User: The target is the flagellar protein FlgN from Eubacteriales, and the starting binder is an antibody Fv.

Target sequence: MISQQVLSAASAAERQMYLALSEVEDLTQELAQAIDRQDQVSVRLFLSLRQEQINRLTEQKALLQHLCSQLPAESAALLQGILSGTPPSSCPEAEELSRQVERNRILLERVLRADLRSSQRLCGRDSFYGTR

Starting design, heavy then light, each chain numbered sequentially: VH: EVQLQESGPSLVKPSQTLSLTCSVTGDKLTDEELSWIRKFPGNKLEYMGYIDFGPPENYHPSLKSRISITRDTSKNQYYLQLNSVTTEDTATYYCARGRFEYWGQGTSVTVSS VL: DIVLTQSPATLSVTPGDSVSLSCRASQSVKKYLHWYQQKSHESPRLLIKYKYPLESGIPSRFSGSGSGTDFTLSINSVETEDFGMYFCQQRHNYQTTFGGGTKLEIK

A model of the two together, with the target as the first chain:
């Protein structure tokens, strides 16, 4: 159904997204602390670094979309389902990818919660939402 | 305060399996990463891998075939298993949580016949 | 994987001296470099996050600089409590790596 080459490429993209999300979480915590101590230099630094990691997420999402577009319709639908966390059927060969997708989903929810609090403190930062 | 404590044998024979436990205590349990790091007798640090709420990842390439990191969330304990040890695995072993802001005290392990 | 090379391996100084410790990455890590201190019989301690000198309980005599592949930890007027090992660390790419360390010791 889906080749090991495709599964490996999707897993690599999801691992890159994990790294970016993990960094966004840490930078969001650093940003909150810098705001609380009124350190404008650090606030600008952390916003810049966080934006770099958000761009990394966008790039990996685009790679996953391209990967799906290169597959026959049935295989593309299966991969889309796996990546969205709702596979249409059991796919044992994609179990590791499915676990990585779930891990990223949980982390994203945690990051979005933290980002909302940071955004409220800044009074008008760029939207992080709408990428998943 | 988050506190981490490594425990396990201080002496292991070559070819055996090294098994270590990291016990975590403190304010609040989190889903943050728990990493294992070791310090060799030459003061070199080596990152071994981590575990969070998913499967362990980021294993050092030289260890990938013989390392296992697991957890028991009911006991708030994390485990390192390193198979087929040699004298080159002699080191002080640390667990660390978060972005390496919380480290255990370390446990010294000697691999010797 | 990204190799972090620290130099010098050992630096012998008298308290009051100012010193610079180098960390060179085999590939760019942009600003995603961190510094740790480890004193004898202690666990490592985070000094500087994201190469930027952040003072969260860290004395102002410590500072970090650099970006890309070349980074420096500076200690202005070394104090006796500063002797020990210093490590750089990165996680910009997939794998976390540490530098080989610099030992700061009394002359």
């Amino acid at each position: 159904m889906i080749s090991q080459q495709v599964l490996s490429a999707a897993s690599a993209a999801e691992r890159q997204m994990y790294l970016a999300l993990s960094e966004v979480e840490d930078l969001t915590q650093e940003l909150a602390q810098a705001i609380d101590r009124q350190d404008q230099v650090s606030v600008r630094l952390f916003l810049s670094l966080r934006q770099e990691q958000i761009n990394r997420l966008t790039e990996q999402k685009a790679l996953l979309q391209h990967l799906c577009s290169q597959l026959p319709a049935e295989s593309a639908a299966l991969l889309q389902g796996i990546l969205s966390g709702t596979p249409p059927s059991s796919c044992p060969e994609a179990e590791e990818l499915s676990r990585q997708v779930e891990r990223n989903r949980i982390l994203l929810e945690r990051v979005l919660r933290a980002d909302l609090r940071s955004s409220q403190r800044l009074c008008g930062r760029d939207s992080f939402y709408g990428t998943r | 305060e988050v506190q981490l404590q490594e425990s396990g044998p201080s002496l292991v024979k070559p070819s055996q399996t090294l098994s270590l436990t990291c016990s975590v205590t403190g304010d609040k349990l989190t889903d943050e990463e728990l990493s294992w790091i070791r310090k060799f007798p030459g003061n070199k640090l080596e990152y071994m891998g981590y575990i969070d709420f998913g499967p362990p990842e980021n294993y050092h390439p030289s260890l990938k075939s013989r390392i296992s990191i697991t957890r028991d969330t009911s006991k708030n304990q994390y485990y390192l298993q390193l198979n087929s040890v040699t004298t080159e695995d002699t080191a002080t072993y640390y667990c660390a949580r978060g972005r390496f802001e919380y480290w255990g005290q370390g446990t010294s392990v000697t691999v010797s016949s | 994987d990204i190799v972090l090379t620290q130099s010098p391996a050992t630096l012998s100084v008298t308290p009051g001296d100012s010193v610079s410790l180098s960390c060179r990455a085999s590939q760019s890590v942009k600003k995603y470099l961190h510094w740790y201190q480890q004193k004898s019989h202690e666990s490592p301690r985070l000094l500087i996050k994201y190469k930027y000198p952040l003072e969260s309980g860290i004395p102002s005599r410590f500072s970090g600089s650099g970006s890309g592949t070349d980074f420096t930890l500076s200690i202005n007027s070394v104090e006796t409590e500063d002797f020990g090992m210093y490590f750089c660390q990165q996680r910009h790419n997939y794998q976390t790596t540490f530098g080989g360390g610099t030992k700061l010791e009394i002359k």

No measured affinities stand behind what follows; structures and binding outcomes alike are computed predictions. The first round makes three substitutions: serine in place of heavy Arg99, in the third heavy loop, and phenylalanine in place of both light Tyr50 and light Leu54, in the second light loop. How does it fare?

Reply: Computed binding goes down sharply, so the starting design remains the incumbent. Heavy Arg99 forms salt bridges with the target's Glu23 and Asp26, and light Tyr50 hydrogen-bonds to the same two residues. Light Leu54 has no steady contact to lose. The variant's own pose is too uncertain to read. Serine's lack of charge probably hurts, but the round cannot separate the three.

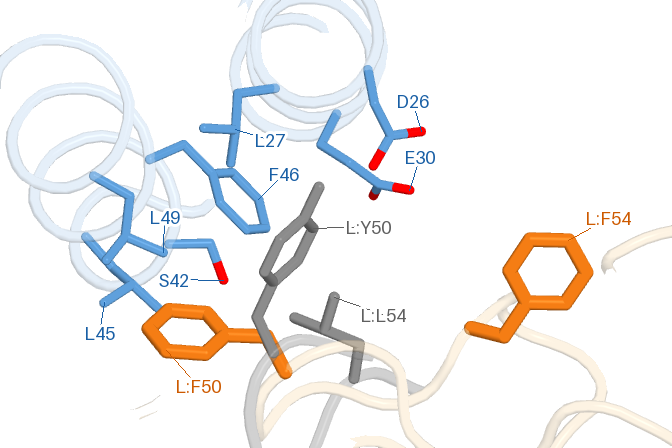
Phenylalanine in place of light Tyr50 and light Leu54, with old side chains in gray, new ones in orange and target residues, including Asp26, Leu27, Phe46 and Leu49, in blue. Here and below, any dashes link polar atoms that lie close in one sampled model; some don't hold up in repeat predictions, and the text doesn't count them.

User: Now a single substitution in the incumbent: lysine in place of light Tyr50. What does the model say?

Reply: It is predicted to be very damaging, and the incumbent stays. Besides its hydrogen bonds, Tyr50 packs against the target's Glu23, Leu27, Phe46 and Leu49. No reliable pose shows what lysine does instead. Its positive charge could suit the nearby acids, so the likelier problem is the loss of the aromatic ring.

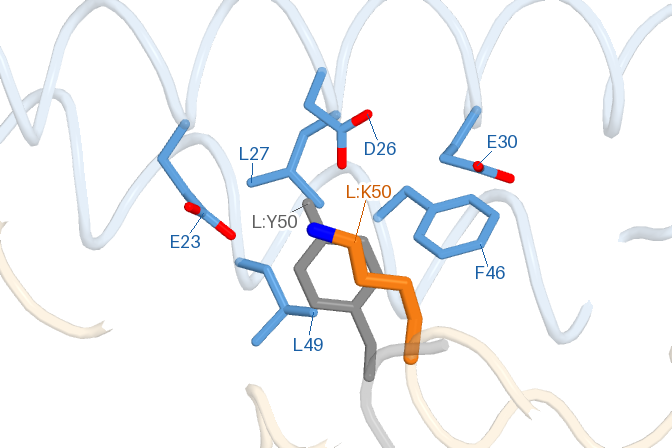
Lysine in place of light Tyr50, laid onto the earlier pose, near the target's Glu23, Asp26, Leu27, Phe46 and Leu49.

User: The next round puts tryptophan in place of heavy Asp52 and heavy Glu57, both in the second heavy loop, and threonine in place of light Tyr50. Better or worse?

Reply: Worse: the variant ranks lower than the incumbent, which is kept. Asp52 and Glu57 each form a salt bridge with the target's Arg103, and Asp52 also hydrogen-bonds to its Tyr18. The new contacts cannot be read with confidence. Tryptophan carries no negative charge to pair with arginine, a plausible cause, though the change at Tyr50 is mixed in.

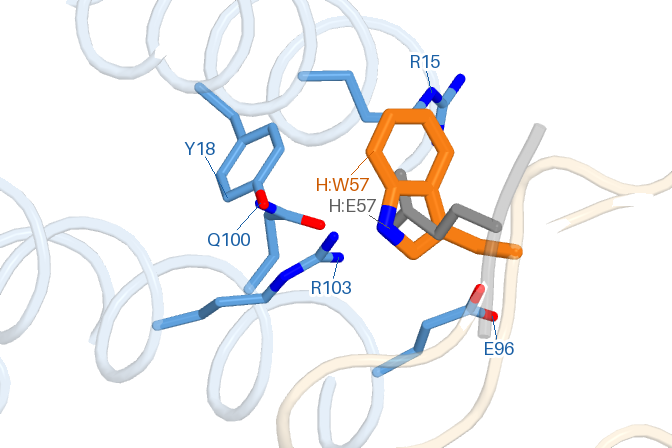
Tryptophan in place of heavy Glu57, laid onto the earlier pose, near the target's Arg15, Tyr18 and Arg103.

User: What about proline in place of heavy Asp31, in the first heavy loop, valine in place of heavy Gly54, in the second, and methionine in place of heavy Arg99?

Reply: The model makes this variant much less likely to bind, and the incumbent holds. Asp31 and Gly54 only graze the target's Arg110 and Arg103, whereas Arg99 is heavily engaged with Ser22, Glu23 and Asp26. Methionine has length but no charge, which may be the main loss. With three substitutions together and no dependable pose, that stays an inference.

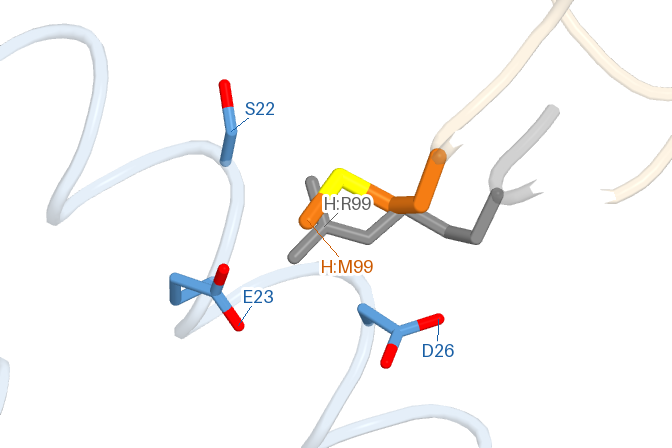
Methionine in place of heavy Arg99, near the target's Ser22, Glu23 and Asp26.

User: Then take heavy Arg99 by itself, with valine in its place. What happens?

Reply: Computed binding again falls a long way, this time with one substitution to answer for it. The incumbent is unchanged. Arg99 offers salt bridges to the target's Glu23 and Asp26 and a hydrogen bond to Ser22. Valine is short and uncharged, so it presumably cannot replace them, although its own pose is unclear.

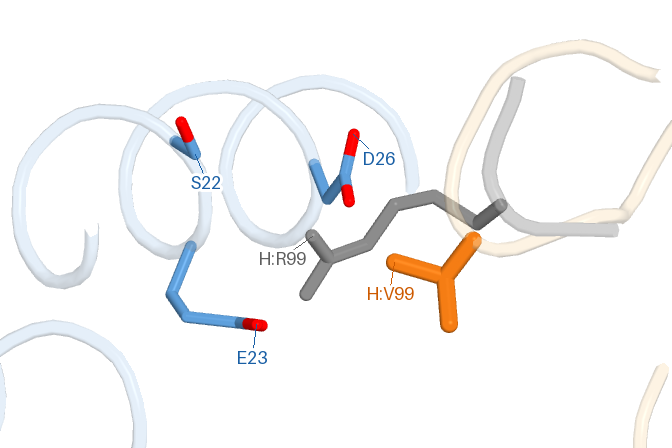
Valine in place of heavy Arg99, beside the target's Ser22, Glu23 and Asp26.

User: Next come serine in place of heavy Asp52, leucine in place of light Lys49, a framework residue, and isoleucine in place of light Tyr94, in the third light loop. Is that tolerated?

Reply: No, it is predicted to be strongly harmful, and the incumbent stays. Asp52 pairs with the target's Arg103, Lys49 pairs with Asp26 and Glu30, and Tyr94 packs against Leu19. The model settles on no trustworthy pose for the replacements. Two charged partners become neutral at once, which may explain the drop without showing which matters more.

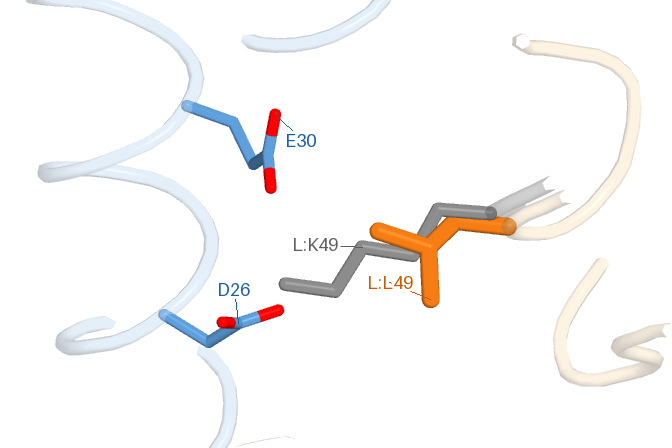
Leucine in place of light Lys49, laid onto the earlier pose, near the target's Asp26 and Glu30.

User: This round has glutamine in place of heavy Phe53, in the second heavy loop, valine in place of light Tyr32, in the first light loop, and glutamate in place of light Tyr94. Where does it rank?

Reply: Far lower than the incumbent, which is kept. Phe53 packs on the target's Arg103, Ile106 and Leu107. Tyr32 hydrogen-bonds to Glu52, Gln53 and the backbone of Leu49, while Tyr94 rests on Leu19. No firm pose emerges for the variant. Valine cannot form Tyr32's side-chain hydrogen bonds, a likely contributor among three candidates.

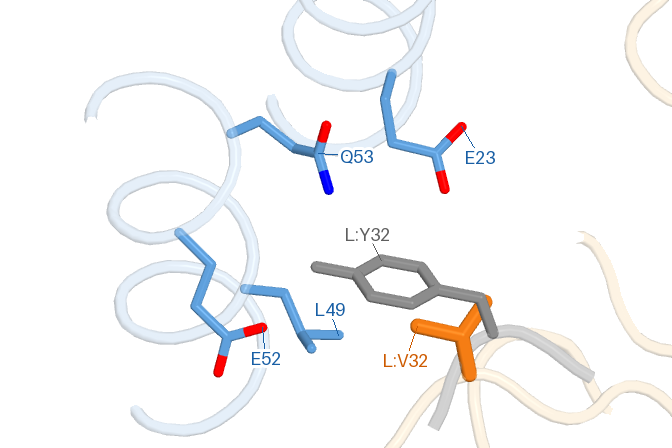
Valine in place of light Tyr32, near the target's Glu23, Leu49, Glu52 and Gln53.

User: And tryptophan alone in place of light Tyr32?

Reply: That is predicted to be very damaging too, so the incumbent survives. Tryptophan keeps an aromatic surface, yet Tyr32 also supplies hydrogen bonds to the target's Leu49 backbone, Glu52 and Gln53. The bulkier side chain, without tyrosine's hydroxyl, probably does not fit the same role. The uncertain pose prevents a closer reading.

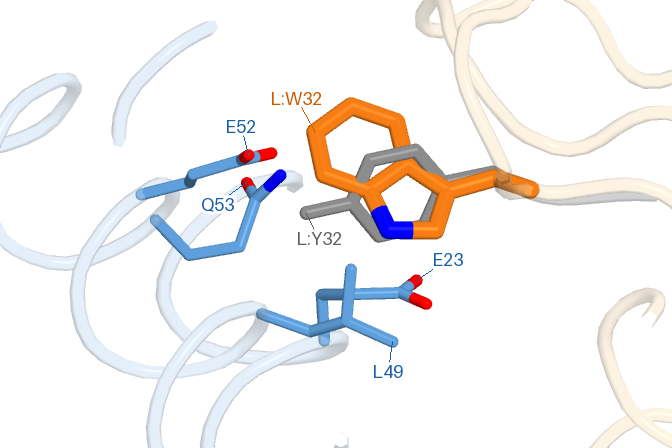
Tryptophan in place of light Tyr32, laid onto the earlier pose, near the target's Glu23, Leu49, Glu52 and Gln53.

User: Moving to the third light loop, what does tyrosine in place of light His92 do?

Reply: It is predicted to be helpful, and the variant becomes the new incumbent, carrying Tyr92 forward. Before and after, residue 92 uses its backbone to hydrogen-bond to the target's Arg56. The modelled gains lie nearby: light Lys30 now forms a salt bridge with the target's Glu52, and light Tyr32 packs on Glu52 and Gln53. Why the new side chain brings this about is not clear from the contacts.

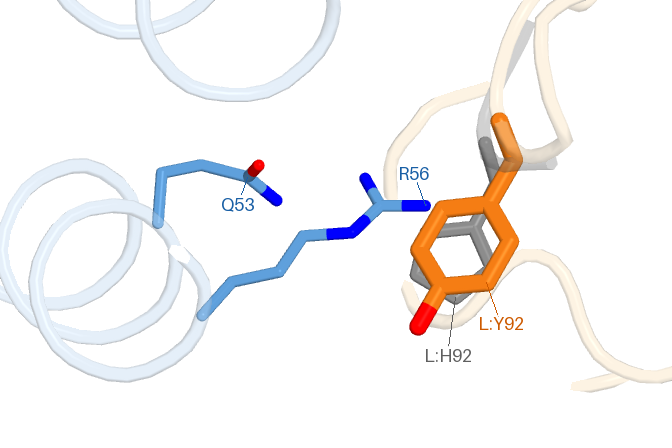
Tyrosine in place of light His92, near the target's Gln53 and Arg56.

User: On that incumbent, try glutamine in place of heavy Phe53, threonine in place of heavy Glu57 and glutamine in place of light Lys30, in the first light loop. The result?

Reply: Computed binding drops heavily, and the incumbent with Tyr92 stays. Phe53 was packing on the target's Arg103 and Ile106, Glu57 was paired with Arg99 and Arg103, and Lys30 with Glu52. What replaces these contacts cannot be seen reliably. Losing Glu57's negative charge beside two arginines may matter, but the round does not isolate it.

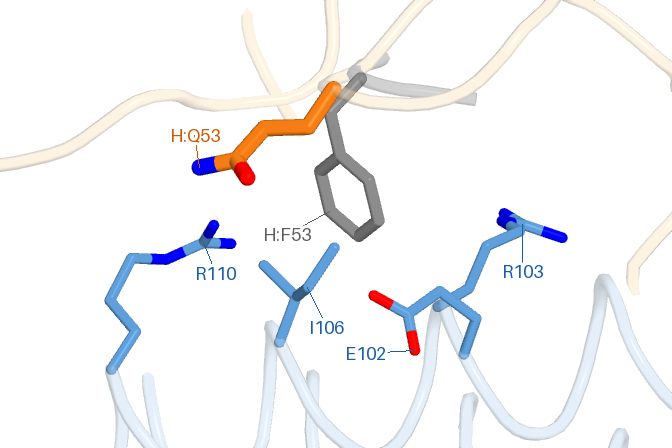
Glutamine in place of heavy Phe53, near the target's Glu102, Arg103, Ile106 and Arg110.

User: Another three: phenylalanine in place of heavy Tyr50, in the second heavy loop, glutamine in place of heavy Arg99, and arginine in place of light Lys30. Does the model favor them?

Reply: No, the variant is far less likely to bind, by the model, and is dropped. Here the binder shifts on the target. Heavy residue 50 moves from the target's Tyr18 to Arg44, and residue 99 leaves Ser22, Glu23 and Asp26 for Leu45 and Ser48. Light Arg30 pairs with Glu30 instead of Glu52. Uncharged glutamine probably cannot hold Arg99's place among the acids, though the substitutions came as a set.

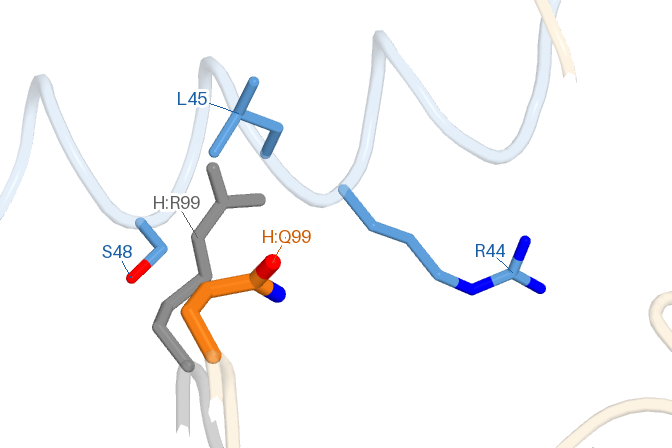
Glutamine in place of heavy Arg99, with the old binder laid onto the new pose, near the target's Arg44, Leu45 and Ser48.

User: How about phenylalanine in place of heavy Asp52, glutamate in place of heavy Pro55, also in the second heavy loop, and tyrosine in place of light Lys49?

Reply: This one is predicted to be severely damaging; the incumbent remains. Asp52 had a salt bridge with the target's Arg103, Pro55 packed on Arg99, and Lys49 bridged Asp26 and Glu30. The variant's pose is not dependable. Tyrosine lacks lysine's positive charge, a reasonable suspect, but the effects cannot be divided.

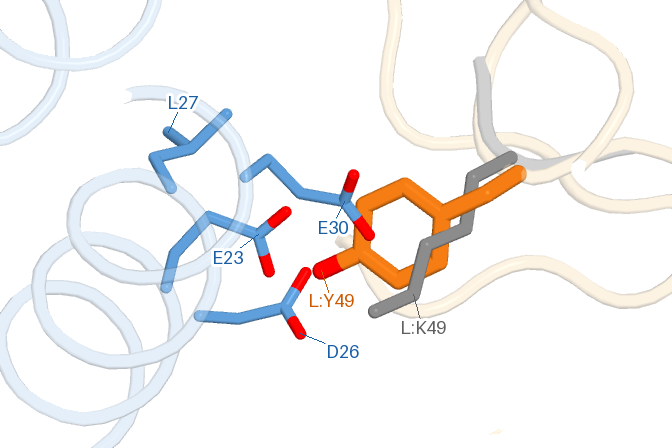
Tyrosine in place of light Lys49, laid onto the earlier pose, near the target's Glu23, Asp26, Leu27 and Glu30.

User: Now phenylalanine in place of heavy Pro56, in the second heavy loop, histidine in place of heavy Glu101, in the third, and serine in place of light Tyr52, in the second light loop. Up or down?

Reply: Up: the variant ranks higher, and all three substitutions join Tyr92 in the new incumbent. Phe56 packs on the target's Arg99 and Arg103, where proline had only skimmed Arg99. Glu101 had sat near Asp26, a like charge, while His101 makes no steady contact. Ser52 gives up packing on Val41. Relief of that repulsion may help, but no single substitution can claim the gain.

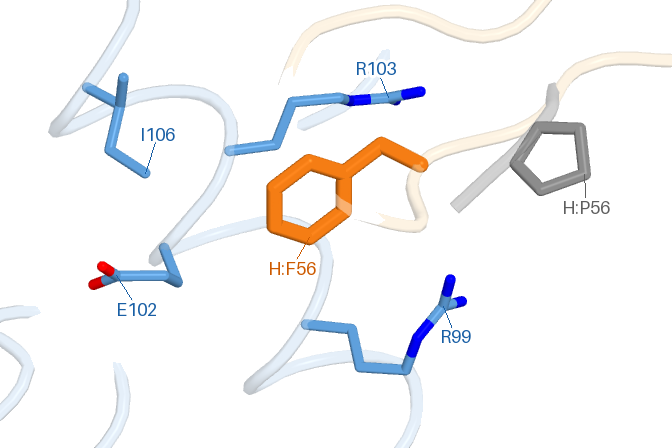
Phenylalanine in place of heavy Pro56, with the old binder laid onto the new pose, near the target's Arg99, Glu102, Arg103 and Ile106.

User: With that incumbent, what does histidine in place of light Lys30 do?

Reply: It is predicted to be harmless, leaving computed binding about where it was. The incumbent keeps Lys30. The salt bridge to the target's Glu52 gives way to a glancing touch by histidine, so that charge pair seems to add little here.

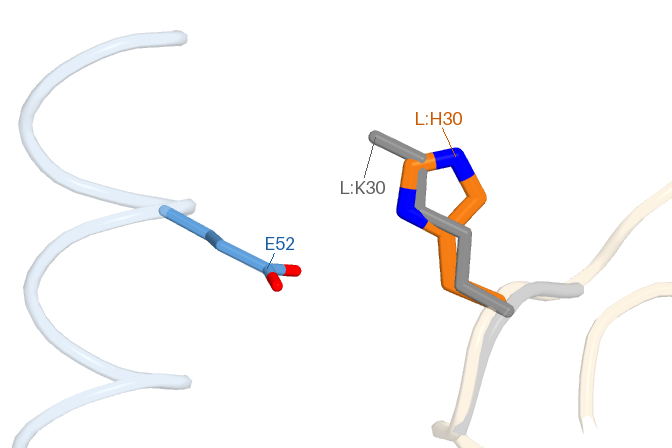
Histidine in place of light Lys30, near the target's Glu52.

User: And alanine in place of light Lys49, alone?

Reply: Computed binding falls steeply, and the incumbent is retained. Lys49 forms salt bridges with the target's Asp26 and Glu30 and packs on Glu30. Alanine has neither the charge nor the reach, which likely accounts for the loss, even though its pose is unresolved.

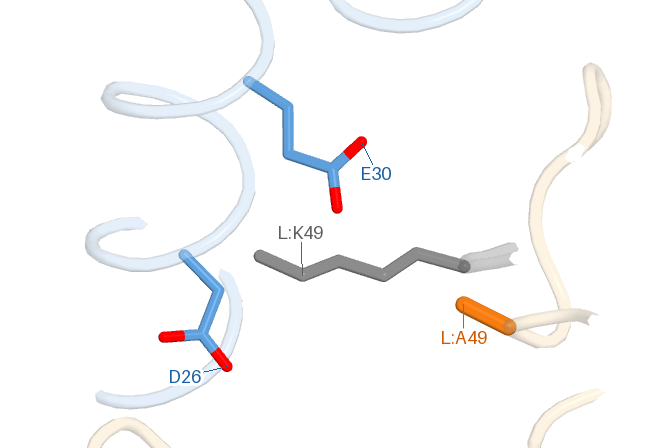
Alanine in place of light Lys49, near the target's Asp26 and Glu30.

User: The following round combines glutamine in place of heavy Phe53, serine in place of light Lys31, in the first light loop, and tyrosine in place of light Pro53, in the second. What is predicted?

Reply: The set is predicted to be advantageous, and all three enter the new incumbent. Gln53 still packs on the target's Ile106 but loses Arg103, Leu107 and Arg110. Ser31 merely brushes Leu49, where lysine had packed. Light Tyr53 keeps Phe46, gives up Leu45 and gains a hydrogen bond to Arg37. That polar contact may offset the losses, though the credit is shared.

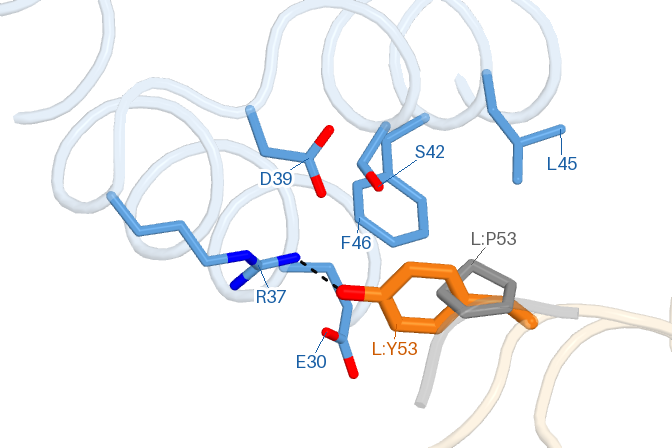
Tyrosine in place of light Pro53, near the target's Arg37, Leu45 and Phe46.

User: Finally, tyrosine in place of heavy Asp52, glutamate in place of light Tyr32 and glycine in place of light Tyr50. Does the incumbent give way?

Reply: It does not; the variant ranks far lower. Asp52 now pairs with the target's Arg110, while light Tyr32 and Tyr50 keep their hydrogen bonds and broad packing around Glu23 and Leu49. The replacements have no clear pose. Glutamate would put a negative charge near the target's Glu23 and Glu52, probably unfavorable, but the other two changes also remove contacts.

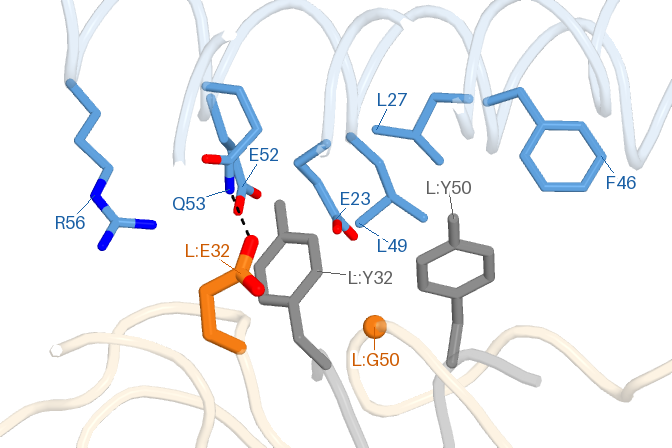
Glutamate in place of light Tyr32 and glycine in place of light Tyr50, near the target's Glu23, Leu27, Phe46, Leu49 and Glu52.

User: Which design stands at the end, and what does this target want from a binder?

Reply: The best design has heavy Gln53, Phe56 and His101, and light Ser31, Ser52, Tyr53 and Tyr92. It is predicted to bind far better than the start.

Final design: VH: EVQLQESGPSLVKPSQTLSLTCSVTGDKLTDEELSWIRKFPGNKLEYMGYIDQGPFENYHPSLKSRISITRDTSKNQYYLQLNSVTTEDTATYYCARGRFHYWGQGTSVTVSS VL: DIVLTQSPATLSVTPGDSVSLSCRASQSVKSYLHWYQQKSHESPRLLIKYKSYLESGIPSRFSGSGSGTDFTLSINSVETEDFGMYFCQQRYNYQTTFGGGTKLEIK

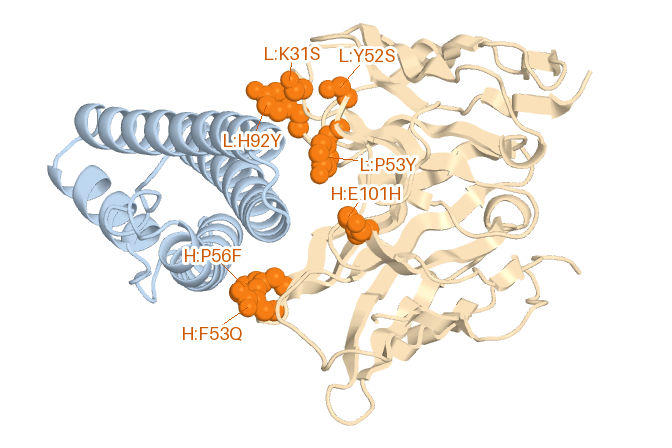
The whole final complex, with the target in pale blue, the binder in pale orange and the side chains that differ from the start as orange spheres.

The predictions favor matching charge. Around the target's Glu23, Asp26 and Glu30, keep heavy Arg99 and light Lys49 basic: valine and alanine, each tested alone, are strongly unfavorable. Opposite its Arg99, Arg103 and Arg110, acidic heavy Asp52 and Glu57 look worth keeping, but they were replaced only within groups.

Light Tyr32 and Tyr50 call for tyrosine, which combines an aromatic ring with hydrogen bonding; tryptophan at 32 and lysine at 50 each fail alone in the model. Tyrosine at light 92 is the one gain seen in isolation. Phenylalanine at heavy 56 and tyrosine at light 53 look promising, with their credit shared. Light 30 accepts histidine, and heavy 53 can be glutamine in the right company.

Avoid neutral side chains at heavy 99 and light 49, and be wary of placing acids beside the target's own acidic residues.